Interviewer: The target is a putative MerR family transcription regulator: MALPAQKQSAYLTPQELVQRWNGAVTTGTLANWRNQGKGPAYTKFGSRVRYKLESVEAYEAKNMIGANDNDER

The starting nanobody, numbered sequentially along its chain, is: QVQLVESGGGLVRTGGSLRLSCAASGSISRILFAKWYRQAPGLQREWIATIDPSGHTEYASSVEGRFTGSRENEETVYLYLNNLEPEDTAVYYCEVLIYKIYETYWGQGTQVTVSS

Modelled complex:
């Protein structure tokens, strides 16, 4: 199903992303990933880091069968 | 409801290898993150590896180069323990975050014993 066009994207702070993932990673881990070019795509507003929900969901889908079926096995 | 089964522990000699397995099942059982921990007698539980959604794995420095995490599929991950030493003796635990639920589940632990 295509994503609904119900509105604009939400943004998460690093702390909110950690909360979404129930502490599976820490804000320190997220910071390290940003420095390494890993993890979900992010944007900065001044010194503040934000993760677009759409980018978080894309990261979460990396190992899903549907994503793999599109291009490779 | 999610069920998590850990396996693969046992007794091995120094220099030996084991493969630990962590498998989720149930109505919603897709693993988003899997983390491996261990706890030696009298010590605090120690994080040793995190396997992300793509199968990419990060390691604690104490095990890097000897342990390998991998994702078999959406519901199963492994931890390969190589070149084991007596200091690796511990109960090994898997903690998983299940996609869509976004809650974590722990296994019961599997004992790894490395004899000299």
């Amino acid at each position: 199903m295509a994503l609904p066009a119900q509105k604009q994207s939400a943004y998460l702070t690093p702390q909110e992303l950690v909360q979404r993932w129930n502490g599976a990673v820490t804000t320190g881990t997220l910071a390290n990933w940003r420095n390494q070019g890993k993890g979900p795509a992010y944007t900065k507003f001044g010194s503040r880091v934000r993760y677009k929900l759409e980018s978080v969901e894309a990261y979460e889908a990396k190992n899903m069968i549907g994503a793999n079926d599109n291009d490779e096995r | 409801q999610v069920q998590l089964v850990e396996s693969g522990g046992g007794l091995v000699r120094t220099g030996g290898s084991l493969r630990l397995s962590c498998a989720a099942s149930g109505s919603i059982s897709r693993i988003l993150f899997a983390k491996w921990y261990r706890q030696a007698p009298g010590l605090q539980r120690e994080w040793i590896a995190t396997i992300d959604p793509s199968g990419h794995t990060e390691y604690a420095s104490s095990v890097e180069g000897r342990f390998t995490g991998s994702r078999e599929n959406e519901e199963t991950v492994y931890l390969y323990l190589n070149n084991l030493e007596p200091e690796d003796t511990a109960v090994y635990y898997c903690e998983v975050l299940i996609y869509k639920i976004y809650e974590t589940y722990w296994g019961q632990g599997t004992q790894v014993t490395v004899s000299s």

Designer: All structures and binding effects here are computed predictions, not measurements.

Interviewer: In the first trial, is the Tyr102 to Thr variant a stronger binder than the starting design?

Designer: No, it is predicted to be weaker. In the binder's CDR3, Tyr102 hydrogen-bonds to target Arg20 and Glu60 and rests against both, as well as Trp21. Threonine only grazes target Asn22, probably because it is too short to span that patch.

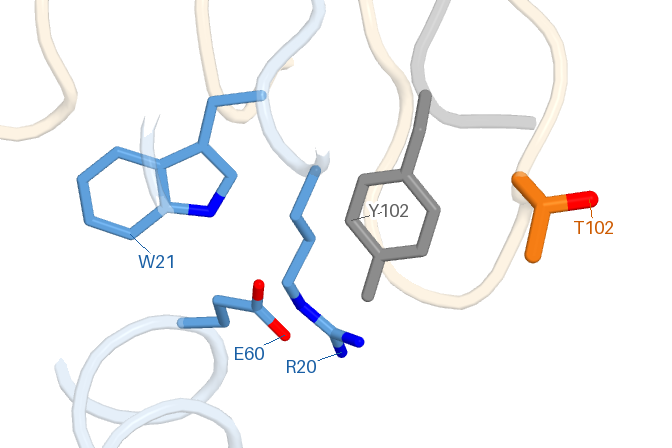
Tyr102 to Thr beside target Arg20, Trp21 and Glu60, with the old side chain gray, the new one orange and target residues blue. Here and below, any dashes link polar atoms that lie close in one sampled model; the discussion ignores those that don't recur across predictions.

Interviewer: Is Leu97 to Pro harmful or helpful?

Designer: Very harmful, the prediction suggests. Leu97 in CDR3 lies against target Trp21 and Ala24, and with proline no reliable binding arrangement emerges. Proline restricts the backbone and cannot donate a backbone hydrogen bond, so it may distort the base of the loop.

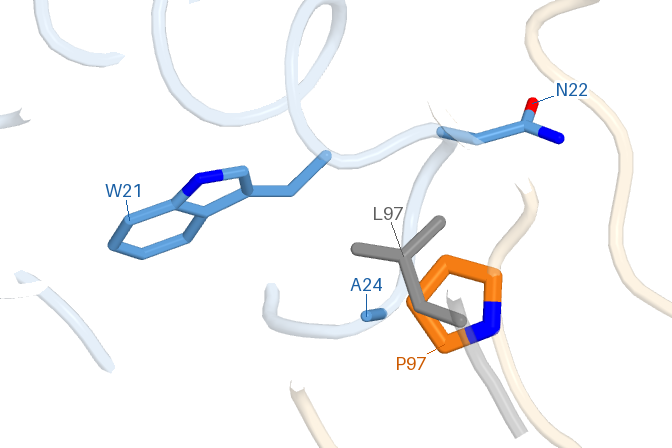
Leu97 to Pro, overlaid on the earlier pose, with target Trp21, Asn22 and Ala24.

Interviewer: Should I expect His56 to Tyr to boost binding?

Designer: Yes, a boost is predicted. His56 in CDR2 hardly reaches target Lys38, while tyrosine settles against it, plausibly because the larger ring covers more of lysine's hydrocarbon stem. Binder framework residue Glu74 also gains contact with target Asn63. This becomes the running best.

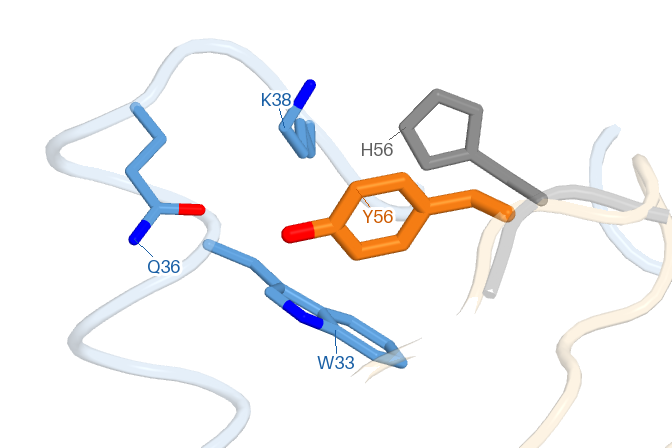
His56 to Tyr with target Trp33, Gln36 and Lys38.

Interviewer: Can I order Phe33 to Trp, Glu58 to Leu, Leu97 to Ile and Tyr99 to Leu together without worrying about losing binding?

Designer: No, predicted binding drops sharply. In the running best, CDR1's Phe33 nestles among target Trp21, Ala24, Val25, Trp33 and Tyr59, and CDR2's Glu58 hydrogen-bonds to target Trp33. In CDR3, Leu97 and Tyr99 touch target Trp21 and Met64, respectively. The variant has no dependable placement. Tryptophan may crowd the hydrophobic patch, and leucine cannot make glutamate's hydrogen bond, but no single mutation can be blamed.

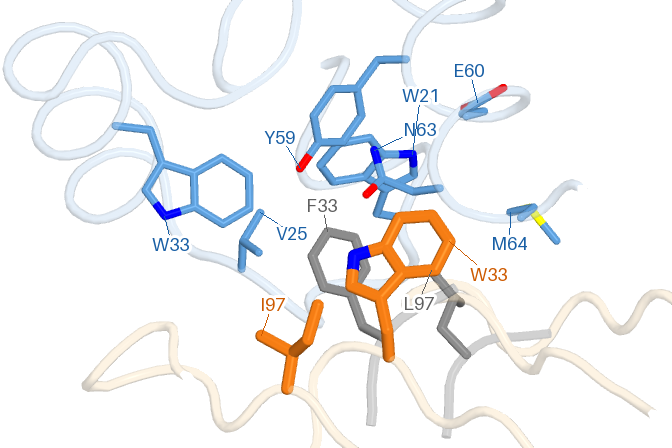
Phe33 to Trp and Leu97 to Ile, with target residues including Trp21, Val25, Trp33 and Tyr59.

Interviewer: Can you tell me whether Arg30 to Asp with Tyr56 to Asn improves or worsens binding?

Designer: The pair is predicted to worsen it. Position 30 in CDR1 keeps its contact with target Met64, but the smaller Asn56 scarcely meets target Lys38. Binder Asp52 and Glu58 also lose their hydrogen bonds to target Tyr59 and Trp33. That fits a role for the ring at 56, though the charge reversal at 30 could contribute.

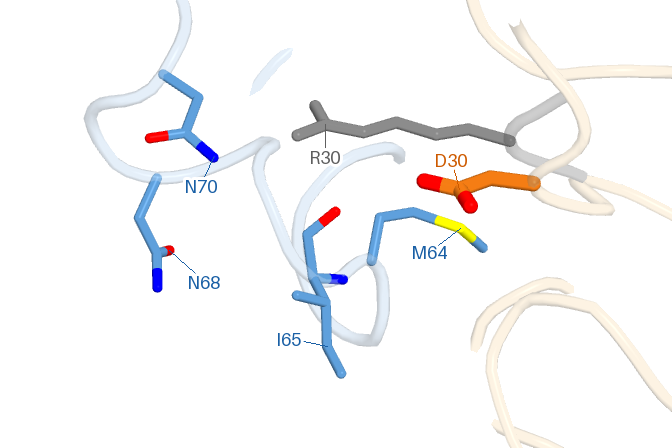
Arg30 to Asp with target Met64, Ile65, Asn68 and Asn70.

Interviewer: With Phe33 to Leu, Pro53 to Phe, Glu103 to Arg and Thr104 to Ala, does the binder become less sticky toward the target?

Designer: Yes, far less sticky in the prediction, with no convincing complex. Phe33 gives up its aromatic ring, and CDR2's compact Pro53, which sits against target Tyr59, becomes bulky. In CDR3, Thr104 contacts target Asn22 while Glu103 only skims it. I suspect the mutations at 33 and 53, but they are not tested apart here.

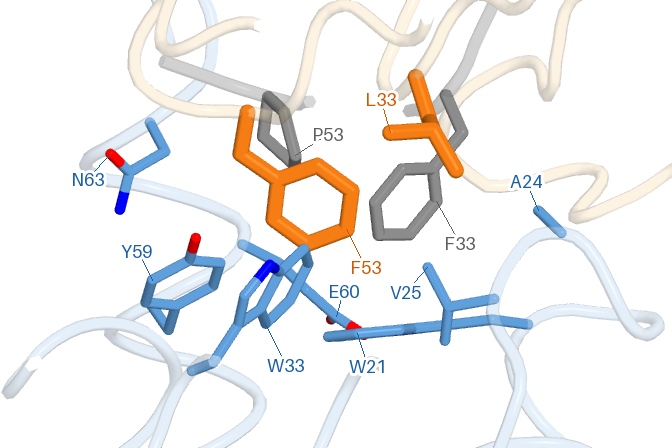
Pro53 to Phe and Phe33 to Leu, with target residues including Trp21, Trp33 and Tyr59.

Interviewer: Is the variant with Phe33 to Met, Asp52 to Leu, Glu58 to Gly and Tyr102 to Phe a stronger binder than the running best?

Designer: No, it is predicted to be much weaker, and its position on the target is uncertain. The mutations remove the groups that hydrogen-bond from CDR2's Asp52 to target Tyr59, from Glu58 to target Trp33, and from Tyr102 to target Arg20 and Glu60. A flexible chain also replaces the ring at 33. Together, those losses are probably too much.

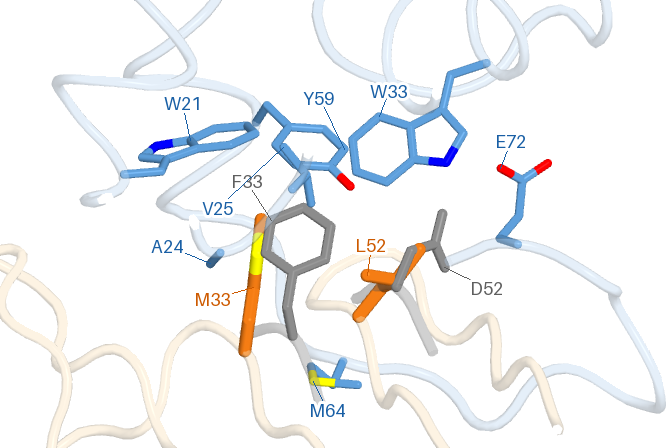
Phe33 to Met and Asp52 to Leu, with target residues including Trp21, Trp33 and Tyr59.

Interviewer: Is Leu32 to Glu with Phe33 to Ser harmful or helpful?

Designer: Severely harmful, by the prediction, leaving no credible docking. Leu32 in CDR1 leans on target Glu60, so glutamate could bring like charges together. Serine is small and polar, a poor match for the hydrophobic surface Phe33 covers. Either could be responsible.

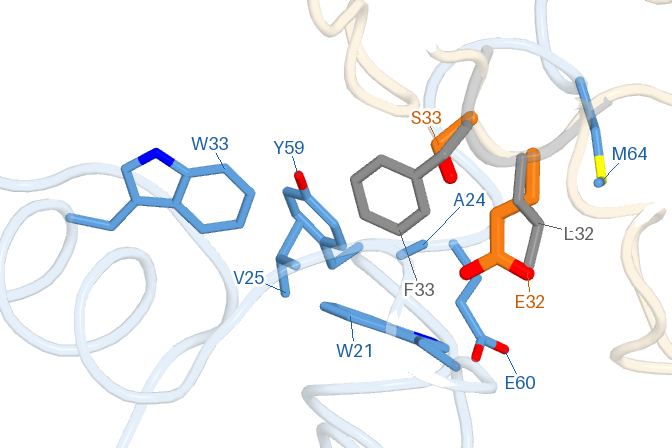
Phe33 to Ser and Leu32 to Glu, overlaid on the earlier pose, with target residues including Trp21, Trp33 and Glu60.

Interviewer: Should I expect a boost from Phe33 to Ile, Ser54 to Asp, Tyr56 to Phe and Tyr102 to Trp?

Designer: No, expect a decline. Ile33 keeps target Trp21, Ala24 and Val25 but loses target Trp33 and Tyr59. Trp102 lacks tyrosine's hydrogen bonds to target Arg20 and Glu60, though its backbone bonds to Asn22. In CDR2, Asp54 adds a salt bridge to target Lys62 and a hydrogen bond to Asn63, while Phe56 touches target Trp33 as well as Lys38. The losses seem to outweigh the gains.

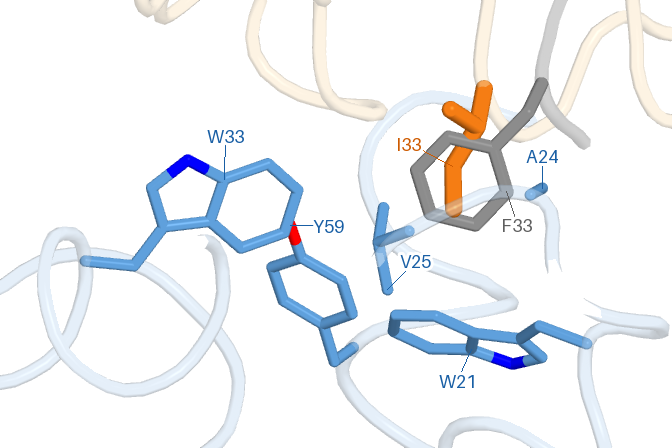
Phe33 to Ile with target Trp21, Ala24, Val25, Trp33 and Tyr59.

Interviewer: Can I order Ser54 to Glu, Glu58 to Asp, Leu97 to Ile and Thr104 to Ser without worrying about losing binding?

Designer: Yes, predicted binding improves. Ser54 simply touches target Lys62, whereas the longer, negatively charged Glu54 forms a salt bridge with it and reaches target Tyr59. Asp58 preserves the hydrogen bond to target Trp33. Ile97 and Ser104 make only faint contact, but binder Tyr102 gains a backbone hydrogen bond to target Asn22. The salt bridge is a plausible contributor, though not isolated. All four mutations enter the running best.

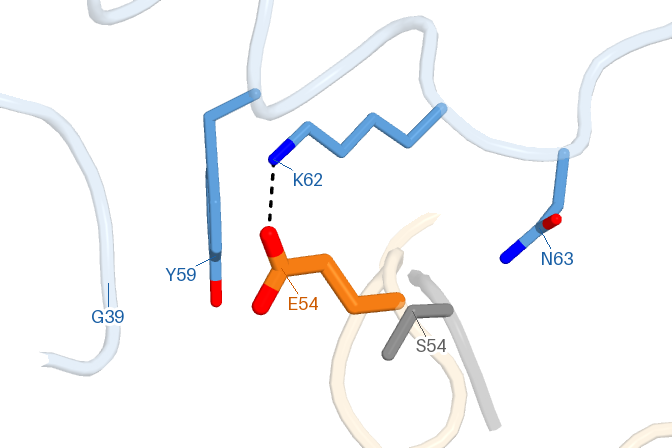
Ser54 to Glu with target Gly39, Tyr59, Lys62 and Asn63.

Interviewer: Does combining Asp52 to Lys, Pro53 to Phe, Tyr102 to Glu and Ser104 to Gly improve or worsen binding?

Designer: It worsens predicted binding greatly, and no trustworthy arrangement remains. Lys52 reverses the charge of a residue hydrogen-bonded to target Tyr59. Phe53 replaces a proline fitted against target Tyr59 and Glu60, and Glu102 may repel that same Glu60. Ser104 has little contact to lose. The individual effects cannot be separated.

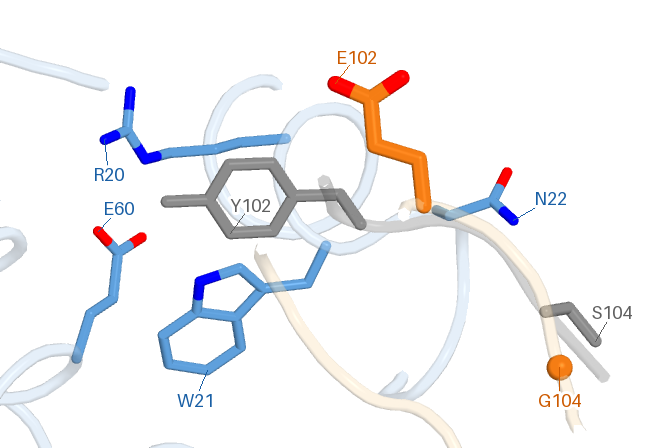
Tyr102 to Glu and Ser104 to Gly, with target Arg20, Trp21, Asn22 and Glu60.

Interviewer: With Asp58 to Asn and Tyr102 to Met, does the binder become less sticky?

Designer: Yes, less sticky, as modelled. Asn58 loses the hydrogen bond to target Trp33, perhaps because a neutral amide is a weaker acceptor than a carboxylate. Met102 keeps the backbone bond to target Asn22 and touches Glu60, but loses target Arg20, Trp21 and tyrosine's side-chain hydrogen bonds. Binder Asp52 also lets go of target Tyr59.

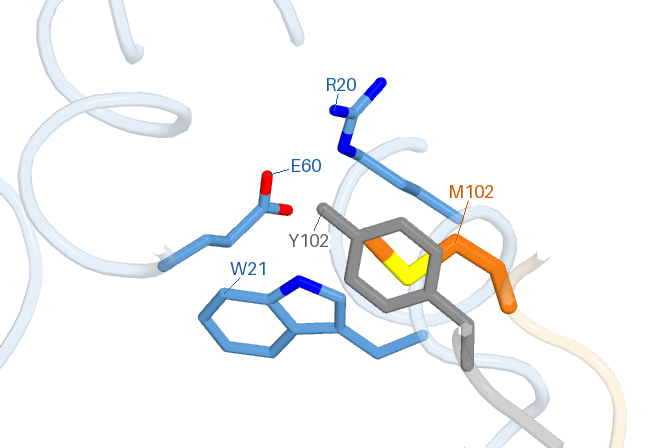
Tyr102 to Met with target Arg20, Trp21 and Glu60.

Interviewer: Is the variant with Ile28 to Ser and Ile101 to Thr a stronger binder than the running best?

Designer: Yes, it is predicted to be stronger, and both mutations are carried forward. Neither position 28 in CDR1 nor 101 in CDR3 touches the target consistently, before or after. Both become more polar, but the contacts don't explain the gain.

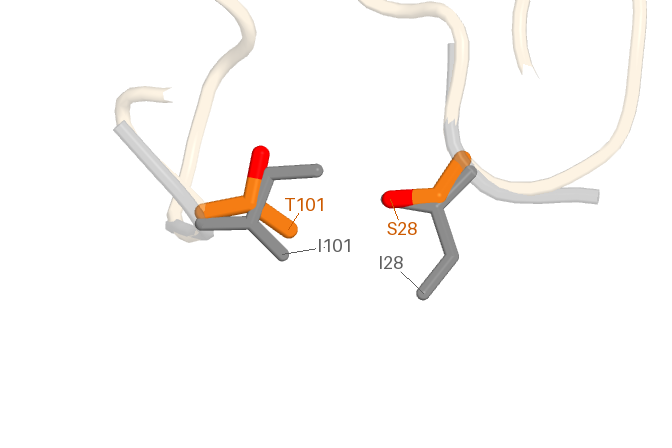
Ile28 to Ser and Ile101 to Thr, with no target residue near enough to show.

Interviewer: Is the combination of Lys35 to His, Thr50 to Ser, Asp58 to Gly and Ile97 to His harmful or helpful?

Designer: Very harmful, apparently, with no well-defined complex predicted. Lys35 in CDR1 hydrogen-bonds to the backbone of target Ala24, which the shorter histidine may not reach. Gly58 has no side chain to bond with target Trp33. Ile97 and CDR2's Thr50 only brush the target around Ala24. The hydrogen bonds are suspects, but the cause is unresolved.

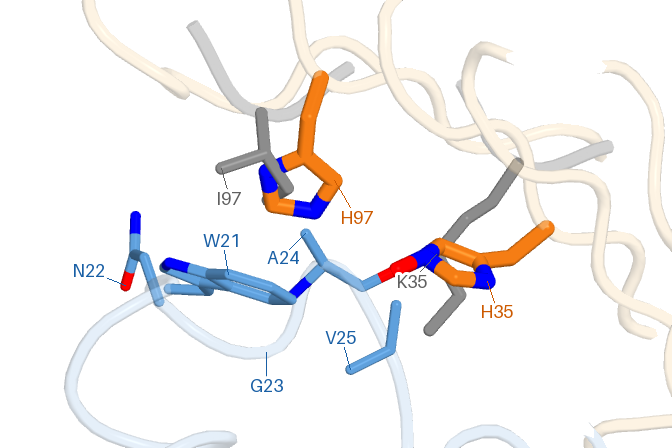
Lys35 to His and Ile97 to His, with target residues including Trp21, Asn22 and Ala24.

Interviewer: Should I expect Gly55 to Asn to boost binding?

Designer: No, expect essentially no change. Either residue at this CDR2 position only grazes target Asn63. Binder Glu54 loses a backbone hydrogen bond to Asn63, at no evident cost. The running best keeps glycine.

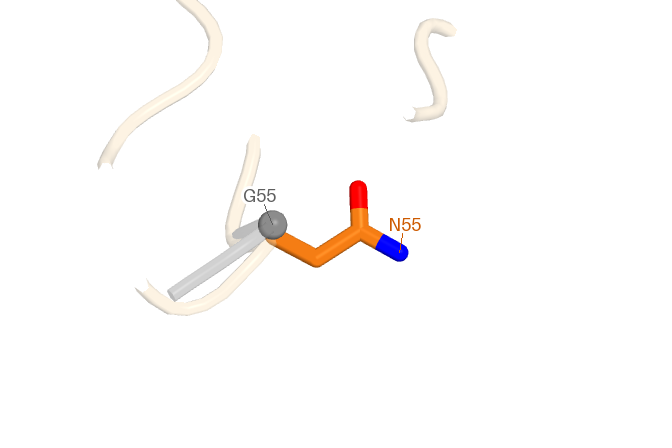
Gly55 to Asn, with no target residue near enough to show.

Interviewer: Can I order Phe33 to Val without worrying about losing binding?

Designer: No, predicted binding falls steeply. Valine retains target Ala24 but loses target Trp21, Val25 and Trp33. Binder Leu32 and Tyr56 pick up contacts with those tryptophans, while binder Arg30 and Glu74 lose contacts with target Ile65. This lone mutation suggests that hydrophobicity is not enough without the ring's size and shape.

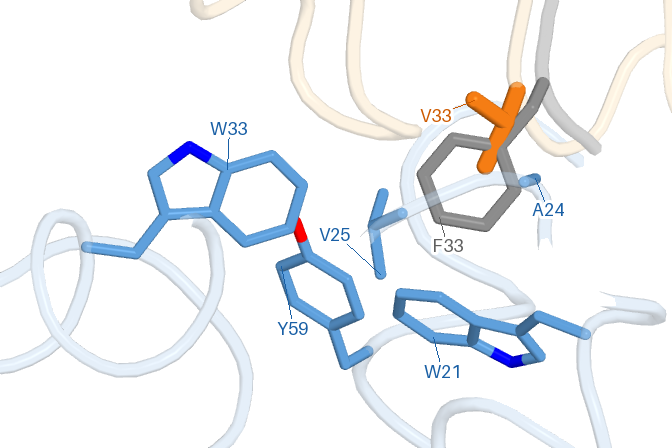
Phe33 to Val with target Trp21, Ala24, Val25, Trp33 and Tyr59.

Interviewer: Can you tell me whether Leu32 to Gly improves or worsens binding?

Designer: It is predicted to worsen it greatly, with no reliable placement on the target. Glycine removes the side chain resting on target Glu60. It may also loosen CDR1 right beside Phe33, which could explain so large an effect from a modest contact.

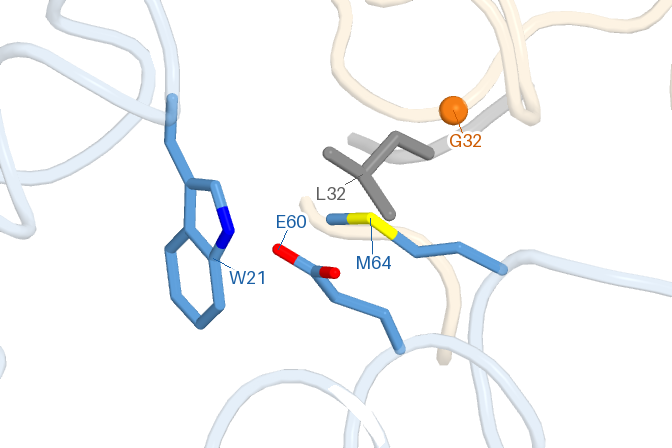
Leu32 to Gly with target Trp21, Glu60 and Met64.

Interviewer: Which design comes out best overall?

Designer: The one carrying Ile28 to Ser, Ser54 to Glu, His56 to Tyr, Glu58 to Asp, Leu97 to Ile, Ile101 to Thr and Thr104 to Ser. It is predicted to bind far better than the start, with a confidently modelled interface. Its sequence is: QVQLVESGGGLVRTGGSLRLSCAASGSSSRILFAKWYRQAPGLQREWIATIDPEGYTDYASSVEGRFTGSRENEETVYLYLNNLEPEDTAVYYCEVIIYKTYESYWGQGTQVTVSS

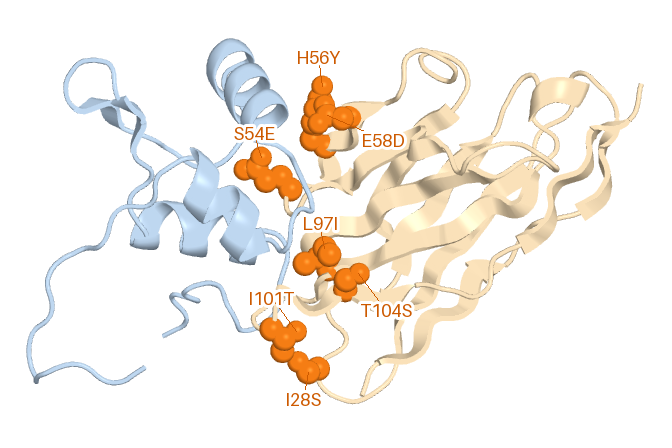
The final complex, with the target pale blue, the binder pale orange and side chains that differ from the start as orange spheres.

Interviewer: What does this target want from a binder?

Designer: The predictions favor phenylalanine at binder position 33, covering target Trp21, Ala24, Val25 and Trp33, with leucine beside it at 32. They favor tyrosine at 102, whose ring and hydroxyl suit the helical residues Arg20, Trp21 and Glu60 on the target. Single mutations support all three choices, as well as tyrosine at 56 against target Lys38.

With less direct evidence, they favor acidic side chains at 52 and 58 to hydrogen-bond with target Tyr59 and Trp33, proline at 53, and lysine at 35 to reach the backbone of target Ala24. Glutamate at 54 fits against target Tyr59 and Lys62, although its salt bridge does not persist in the final model. Binder Arg30, Glu74 and Tyr99 complete the interface around target Met64 and Ile65.

The predictions disfavor shrinking 32, 33 or 102, placing proline at 97, and removing several hydrogen-bonding side chains at once.